Mutating a nanobody against a bacterial ester cyclase

The target is an ester cyclase from the Terrabacteria group, or possibly one domain of it. The site is mostly hydrophobic. Its loops contribute Ser38 to Pro41, Phe93 to Pro96 and Val135 to Pro137, and its helices contribute Phe57, Asp126, Met127 and Met130.

Target sequence: MTVADIKSIAHQWTALWNAGSDLAVLDELVAPDFVSHSAPPGLPAGPEGVKAWVHIFKTAFPDVYSVVDDVIAEGDRVVERFHAGGTHRGDFFGIPPTGRSGEISGINIFRVVDGKVVEHWGNSDDMGLMQQLGVIPAMG

Starting nanobody: QVQLQESGGGLVQAGGSLRLSCAASGNIDGFKFVGWYRQAPGKEREFVAAILGSWMTFYADSVKGRFTISRDNAKNTVYLQMNSLKPEDTAVYYCASNLGEYWGQGTQVTVSS

Folding the sequences together gives this model.
Amino acid sequence: MTVADIKSIAHQWTALWNAGSDLAVLDELVAPDFVSHSAPPGLPAGPEGVKAWVHIFKTAFPDVYSVVDDVIAEGDRVVERFHAGGTHRGDFFGIPPTGRSGEISGINIFRVVDGKVVEHWGNSDDMGLMQQLGVIPAMG
Amino acid sequence: QVQLQESGGGLVQAGGSLRLSCAASGNIDGFKFVGWYRQAPGKEREFVAAILGSWMTFYADSVKGRFTISRDNAKNTVYLQMNSLKPEDTAVYYCASNLGEYWGQGTQVTVSS
Repeated sequence: MTVADIKSIAHQWTALWNAGSDLAVLDELVAPDFVSHSAPPGLPAGPEGVKAWVHIFKTAFPDVYSVVDDVIAEGDRVVERFHAGGTHRGDFFGIPPTGRSGEISGINIFRVVDGKVVEHWGNSDDMGLMQQLGVIPAMG
Repeated sequence: QVQLQESGGGLVQAGGSLRLSCAASGNIDGFKFVGWYRQAPGKEREFVAAILGSWMTFYADSVKGRFTISRDNAKNTVYLQMNSLKPEDTAVYYCASNLGEYWGQGTQVTVSS
């Protein structure tokens, strides 16, 4: 795979985290033995787990949007910097809808084998999200 | 119907450790987002740590790296492991769930120098 081919993985992943996205691409994008070190526990294995993961966020934030801000690739690794946001209008892990909007940034790292994502590490400003939604107090 | 019971408070020397427990009873379907708060004498109640499910954890800057929140879903219990305790950690610690809808009675933590 070229560097451009590997970088497209990050763009395809981030596109899933948008209102109206088609999740069928996950069957080709994500390996059956996929592992995320950042996903919620209890999700199905492989592509079905990622579909369930995206569905949780689309339910909570029906207007979710996600934007790739930067992509770096080296070897079998792809790193993306992104921002994402939406309005909290549905259930979010037992938190009832607040009606508030939030926007956060984060980083994802993907390990790619044979054109498929096999491993994922992610970090995002989850504290900032909770503060913007009013679930955790802000500093002022 | 949901009741929260804190335990594990006490007196400890600076640099010591304590583990607080927050046990839930009754219908716990709403016991997914649980937080620890503390209130020192003459101060406002402040956020300490929170856990969403078994997944996302959140910490106030003053405790990050020293305190660890965790949960045992089989026991319907959330824990706050407090290491490297300082006198400024002295407070009544409260467990809360469902955006503060349910609160425990509090447990005293006193850290002596």

All structures and binding outcomes here come from computation, and none is measured. Numbering is sequential along each chain, not by an antibody scheme. Each round mutates the incumbent, the best nanobody so far, and is compared with it.

Round 1 is p.Trp55Ser in CDR2. The tryptophan hydrogen-bonds to the backbone of the target's Ser38 and lies against Ala39, Pro40, Pro41, Phe57 and Phe93. The mutation is predicted to weaken binding greatly. The variant cannot be placed reliably, probably because a small polar side chain cannot cover so much nonpolar surface.

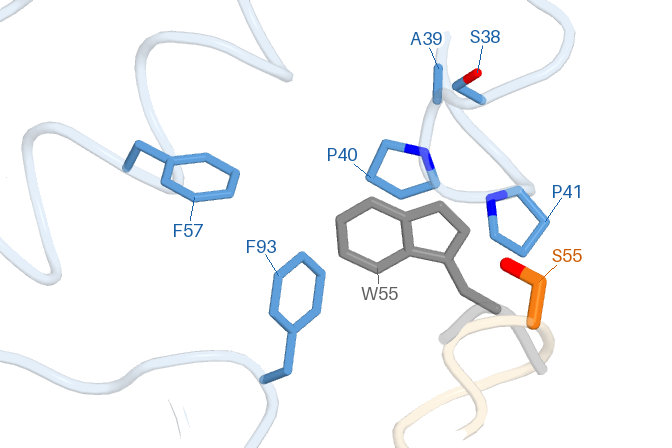
p.Trp55Ser overlaid on the earlier pose near target Ser38 to Pro41, Phe57 and Phe93, with the old side chain gray, the new one orange and target residues blue. Here and below, any dashes link polar atoms that lie close in one sampled model; a bond that most other predictions lack is treated as absent in the text.

Round 2 tries p.Phe58Leu, where the CDR2 ring touches the target's Asp126, Met127, Met130 and Ile136. It comes out far behind in the prediction, with no dependable pose. Leucine is still hydrophobic, so the ring's size and flat shape seem to matter.

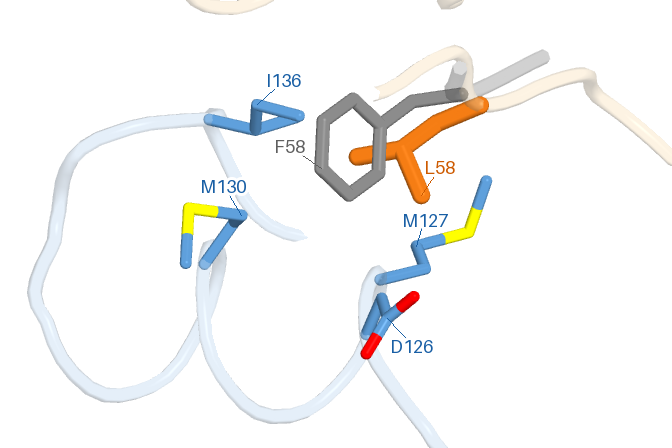
p.Phe58Leu with target Asp126, Met127, Met130 and Ile136.

In round 3, p.Leu52Trp replaces a CDR2 leucine that rests against the target's Phe93 and Ile95. The variant is predicted to bind worse. Its placement is uncertain, but an indole may be too bulky for this space.

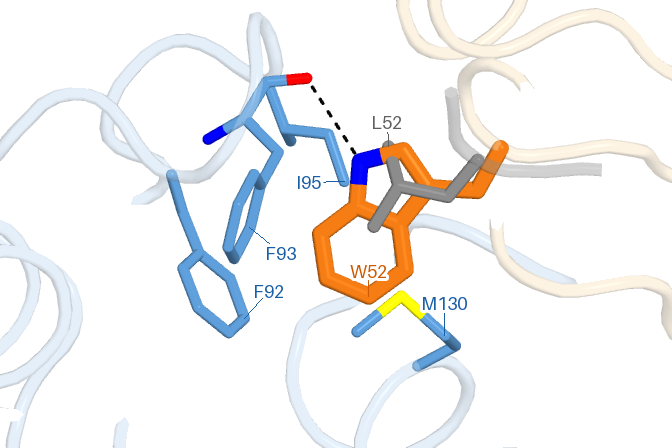
p.Leu52Trp with target Phe92, Phe93, Ile95 and Met130.

Round 4 is p.Leu99Gly in CDR3, where leucine contacts the target's Ile95, Pro96 and Val135. The modelled interface improves, and this variant becomes the incumbent. Gly99 only grazes Val135, so contacts do not explain the gain. Glycine's flexibility or lack of bulk may let the surrounding residues settle better.

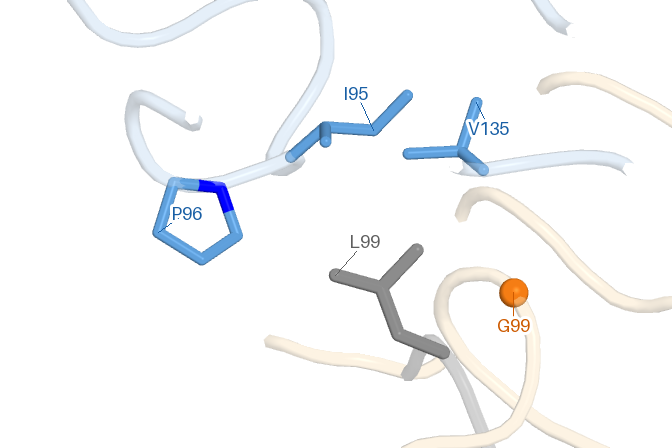
p.Leu99Gly with target Ile95, Pro96 and Val135.

Round 5 brings p.Met56Arg, at a CDR2 methionine lying against the target's Asp126. It is predicted to strengthen binding, and the incumbent now carries p.Met56Arg+p.Leu99Gly. Arg56 forms a salt bridge with Asp126 and a hydrogen bond to the backbone of Ser38. A long, positive side chain likely suits that carboxylate better than a nonpolar one.

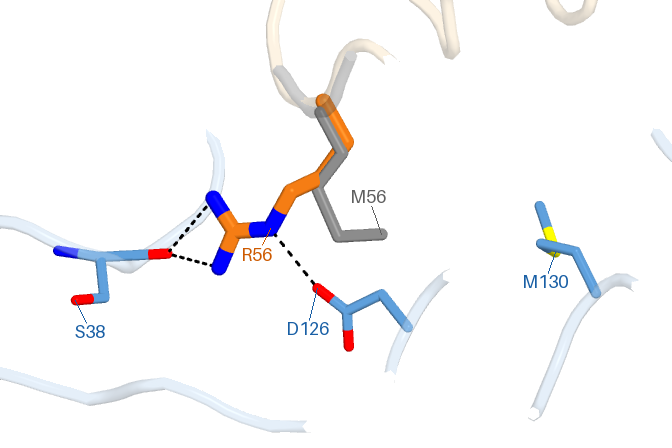
p.Met56Arg with target Ser38, Asp126 and Met130.

Round 6 is p.Phe33Val in CDR1, where the ring meets the target's Ile95, Met130, Val135 and Ile136. The modelled interface deteriorates sharply. Val33 reaches only Ile95 and Val135. The binder's Lys32 and Leu52 also lose target Phe93, and Trp55 loses its bond to Ser38. New contacts appear, including a backbone hydrogen bond from binder Gly99 to Val135, but apparently cannot replace a ring that braces its neighbours.

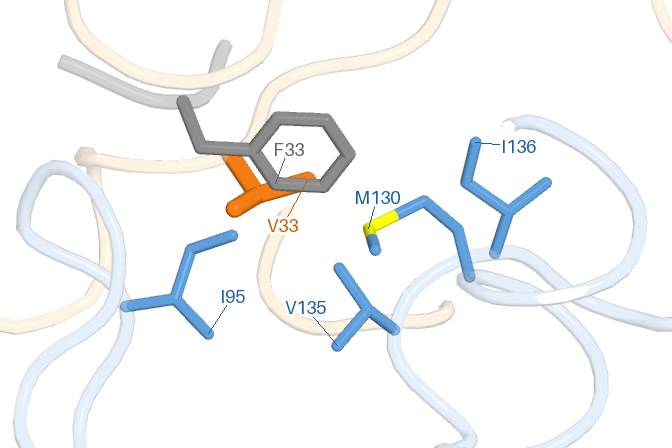
p.Phe33Val with target Ile95, Met130, Val135 and Ile136.

Round 7 tests p.Gly99Asp, at the glycine that just brushes the target's Val135. The variant underperforms in silico. Asp99 makes no lasting contact with the target. It may restrict the loop, or its charge may be unwelcome beside a nonpolar patch.

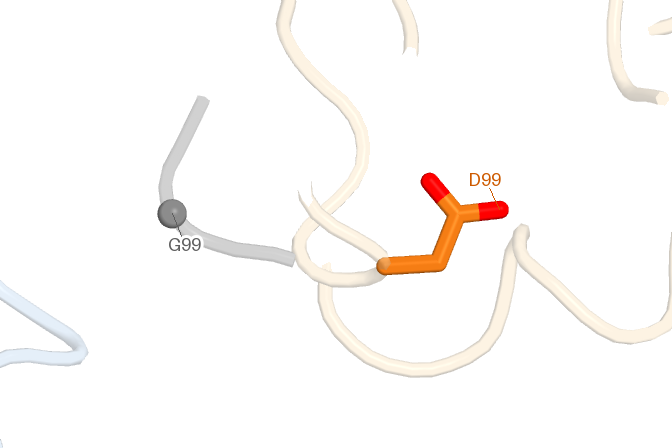
p.Gly99Asp, with the old binder overlaid on the new pose and no target residue near enough to draw.

Round 8, p.Trp55Thr, replaces the indole that spans the target's Ser38 to Pro41, Phe57 and Phe93. The result is predicted to bind much worse. No trustworthy pose emerges, and threonine's extra methyl over serine presumably restores little of the missing surface.

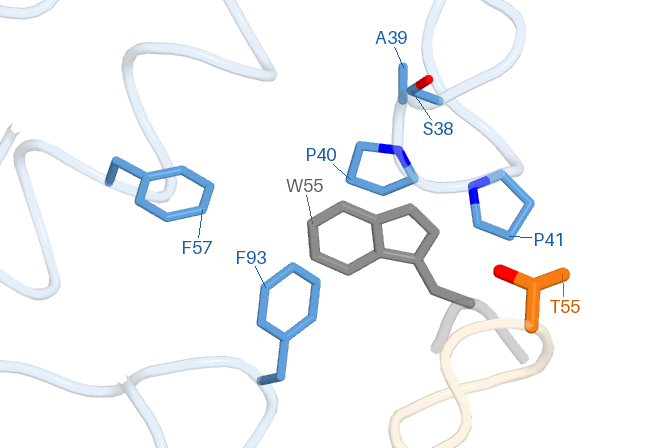
p.Trp55Thr overlaid on the earlier pose near target Ser38 to Pro41, Phe57 and Phe93.

Round 9 is p.Leu52Val. In the incumbent, this leucine touches the target's Phe93 and Met130. The variant falls far behind in the prediction. The pose shifts, with Val52 meeting Ile95, Met130 and Val135 but not Phe93. The binder's Trp55 gains target Phe92 and Asp126 but loses its Ser38 bond, and binder Phe33 loses Ile136. With tryptophan also disfavored, position 52 appears to need a close fit in size and shape.

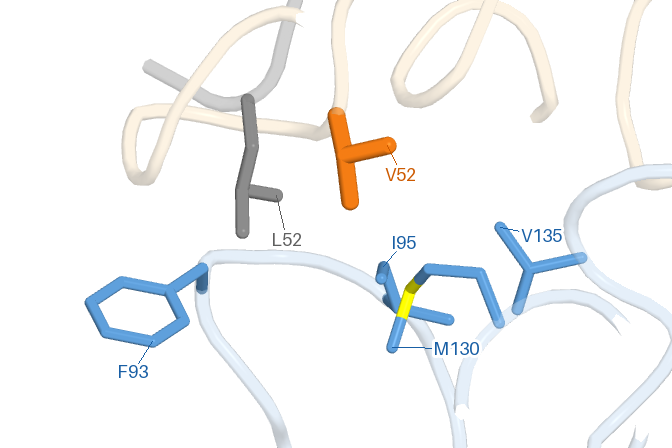
p.Leu52Val with target Phe93, Ile95, Met130 and Val135.

In round 10, p.Phe33Ala removes the ring that contacts the target's Ile95, Met130, Val135 and Ile136. Predicted binding weakens greatly. Ala33 keeps only Val135, and the nanobody shifts. Its Lys32 moves from target Phe93 to Ile95, its Leu52 moves from Phe93 to Ile136, and its Phe47 loses Ile136. As with valine, the likely cause is a gap that the interface rearranges to fill.

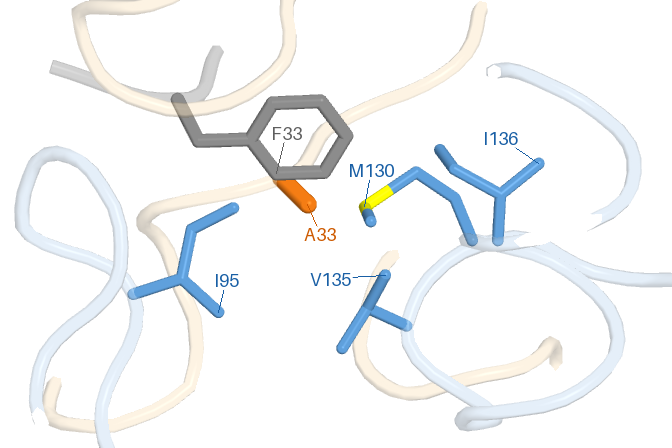
p.Phe33Ala with target Ile95, Met130, Val135 and Ile136.

Round 11 is p.Asn98Gly, at a CDR3 asparagine in faint contact with the target's Gly94, Ile95 and Pro96. The prediction is essentially unchanged, and the incumbent keeps Asn98. Gly98 skims only Pro96, which suggests the amide contributes little.

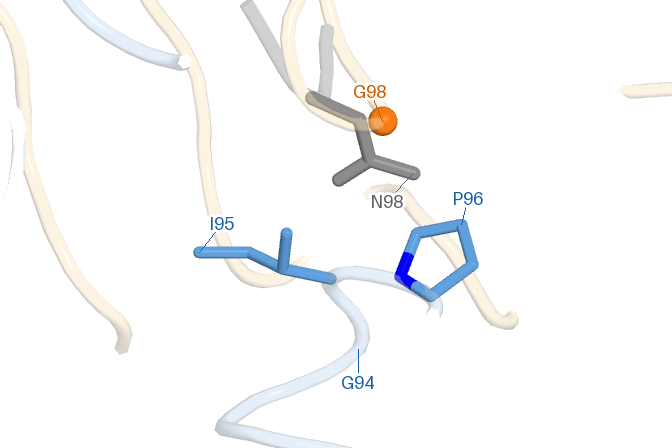
p.Asn98Gly with target Gly94, Ile95 and Pro96.

Round 12 tries p.Trp55Asp, where tryptophan bonds to the target's Ser38 and covers Ala39 to Pro41, Phe57 and Phe93. It underperforms by a wide margin in silico, and its position on the target is unresolved. Aspartate cannot donate a side-chain hydrogen bond as indole can, and its charge probably compounds the loss of bulk.

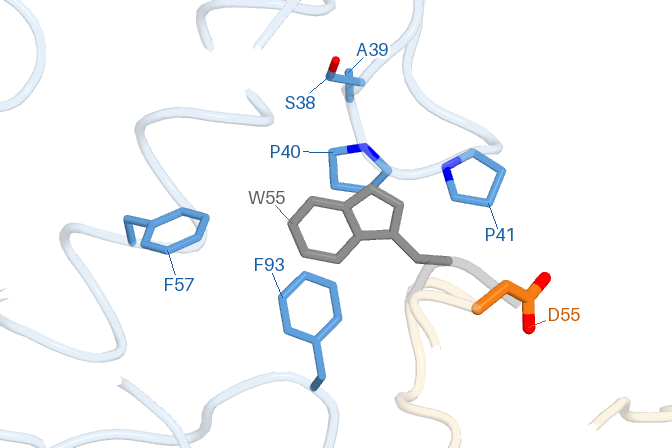
p.Trp55Asp overlaid on the earlier pose near target Ser38 to Pro41, Phe57 and Phe93.

Round 13 is p.Trp55Ala, at the same tryptophan between the target's Ser38 to Pro41 loop, Phe57 and Phe93. The variant is predicted to bind far worse, again without a reliable pose. Alanine is nonpolar, so polarity alone cannot account for the losses here. What the replacements all lack is the large ring and its NH.

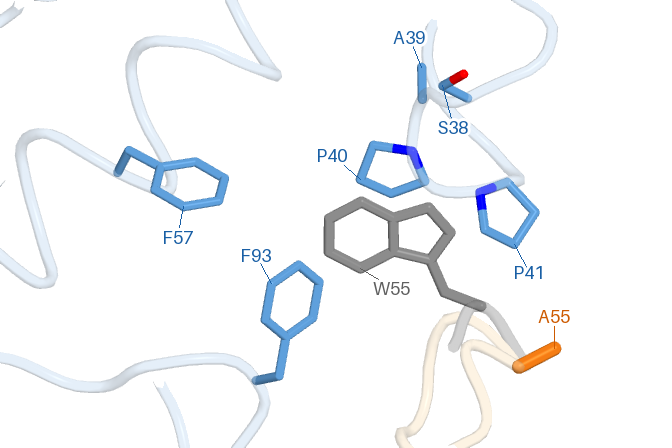
p.Trp55Ala overlaid on the earlier pose near target Ser38 to Pro41, Phe57 and Phe93.

Round 14 applies p.Phe58Asn to the ring lying on the target's Asp126, Met127, Met130 and Ile136. It comes out far behind in the prediction. Like the leucine variant, it has no well-defined pose, consistent with a need for a broad aromatic face against the methionines.

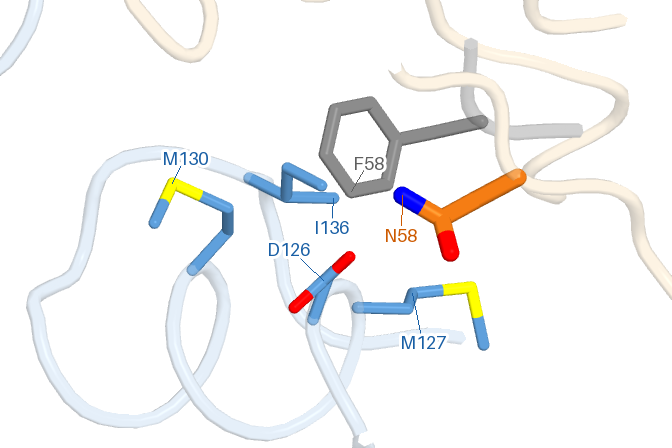
p.Phe58Asn with target Asp126, Met127, Met130 and Ile136.

Round 15 is p.Arg56His, replacing the arginine that links the target's Asp126 and Ser38 backbone. The modelled interface deteriorates. His56 touches and hydrogen-bonds to Asp126, but the salt bridge and the Ser38 bond are gone. Histidine is shorter and mostly neutral, so both reach and charge probably count.

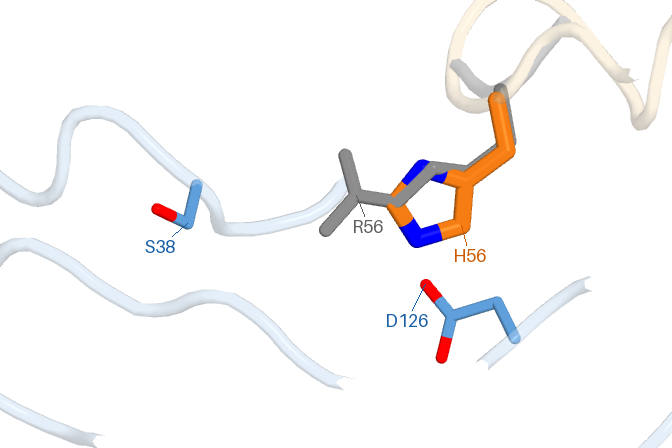
p.Arg56His with target Ser38 and Asp126.

Round 16 tests p.Lys32Leu in CDR1, where lysine lies along the target's Phe93 and Gly94. The mutation is predicted to weaken binding. Leu32 keeps Phe93 but loses Gly94, perhaps because a shorter, branched side chain follows this loop less well.

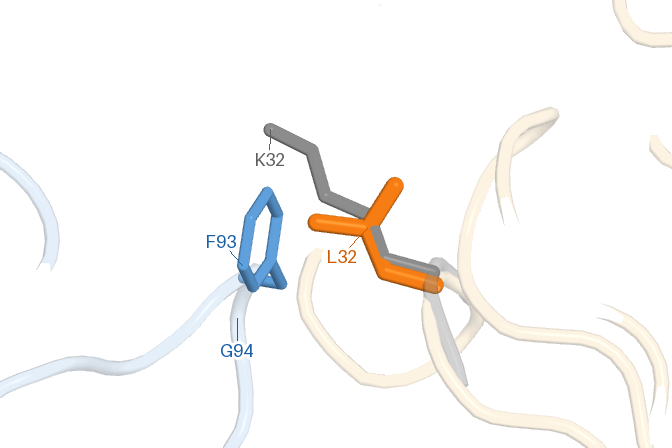
p.Lys32Leu with target Phe93 and Gly94.

The best design overall is p.Met56Arg+p.Leu99Gly. It is predicted to bind far better than the starting nanobody, though its modelled interface is only moderately confident.

Final nanobody: QVQLQESGGGLVQAGGSLRLSCAASGNIDGFKFVGWYRQAPGKEREFVAAILGSWRTFYADSVKGRFTISRDNAKNTVYLQMNSLKPEDTAVYYCASNGGEYWGQGTQVTVSS

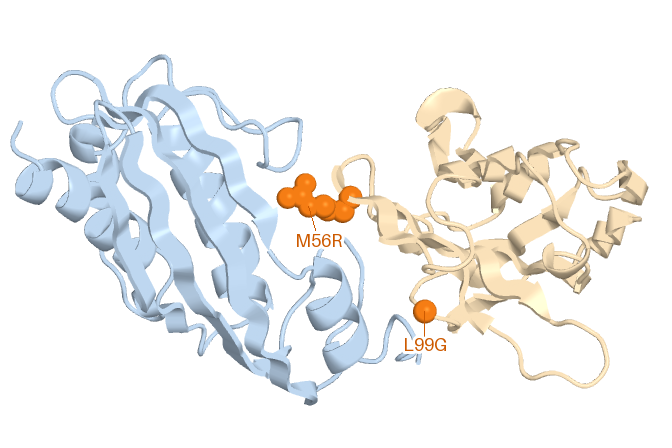
The whole final complex, with the target pale blue, the binder pale orange and the changed side chains as orange spheres.

For this target, the predictions favor an aromatic core on the binder: Trp55 against the target's Ser38 to Pro41 loop, Phe57 and Phe93, Phe58 against its helical methionines, and Phe33 across Ile95, Met130, Val135 and Ile136. Every smaller replacement tried at these positions carries a large predicted cost. Binder position 52 favors leucine over both valine and tryptophan. The binder's framework Tyr37 and Phe47 also meet the target around Pro137, but their importance is untested.

Around that core, the predictions favor arginine at binder position 56 to pair with target Asp126, lysine over leucine at 32, and glycine at 99, while 98 accepts asparagine or glycine. They argue against shrinking the aromatics, putting aspartate at 99, or assuming that more hydrophobic contact always helps.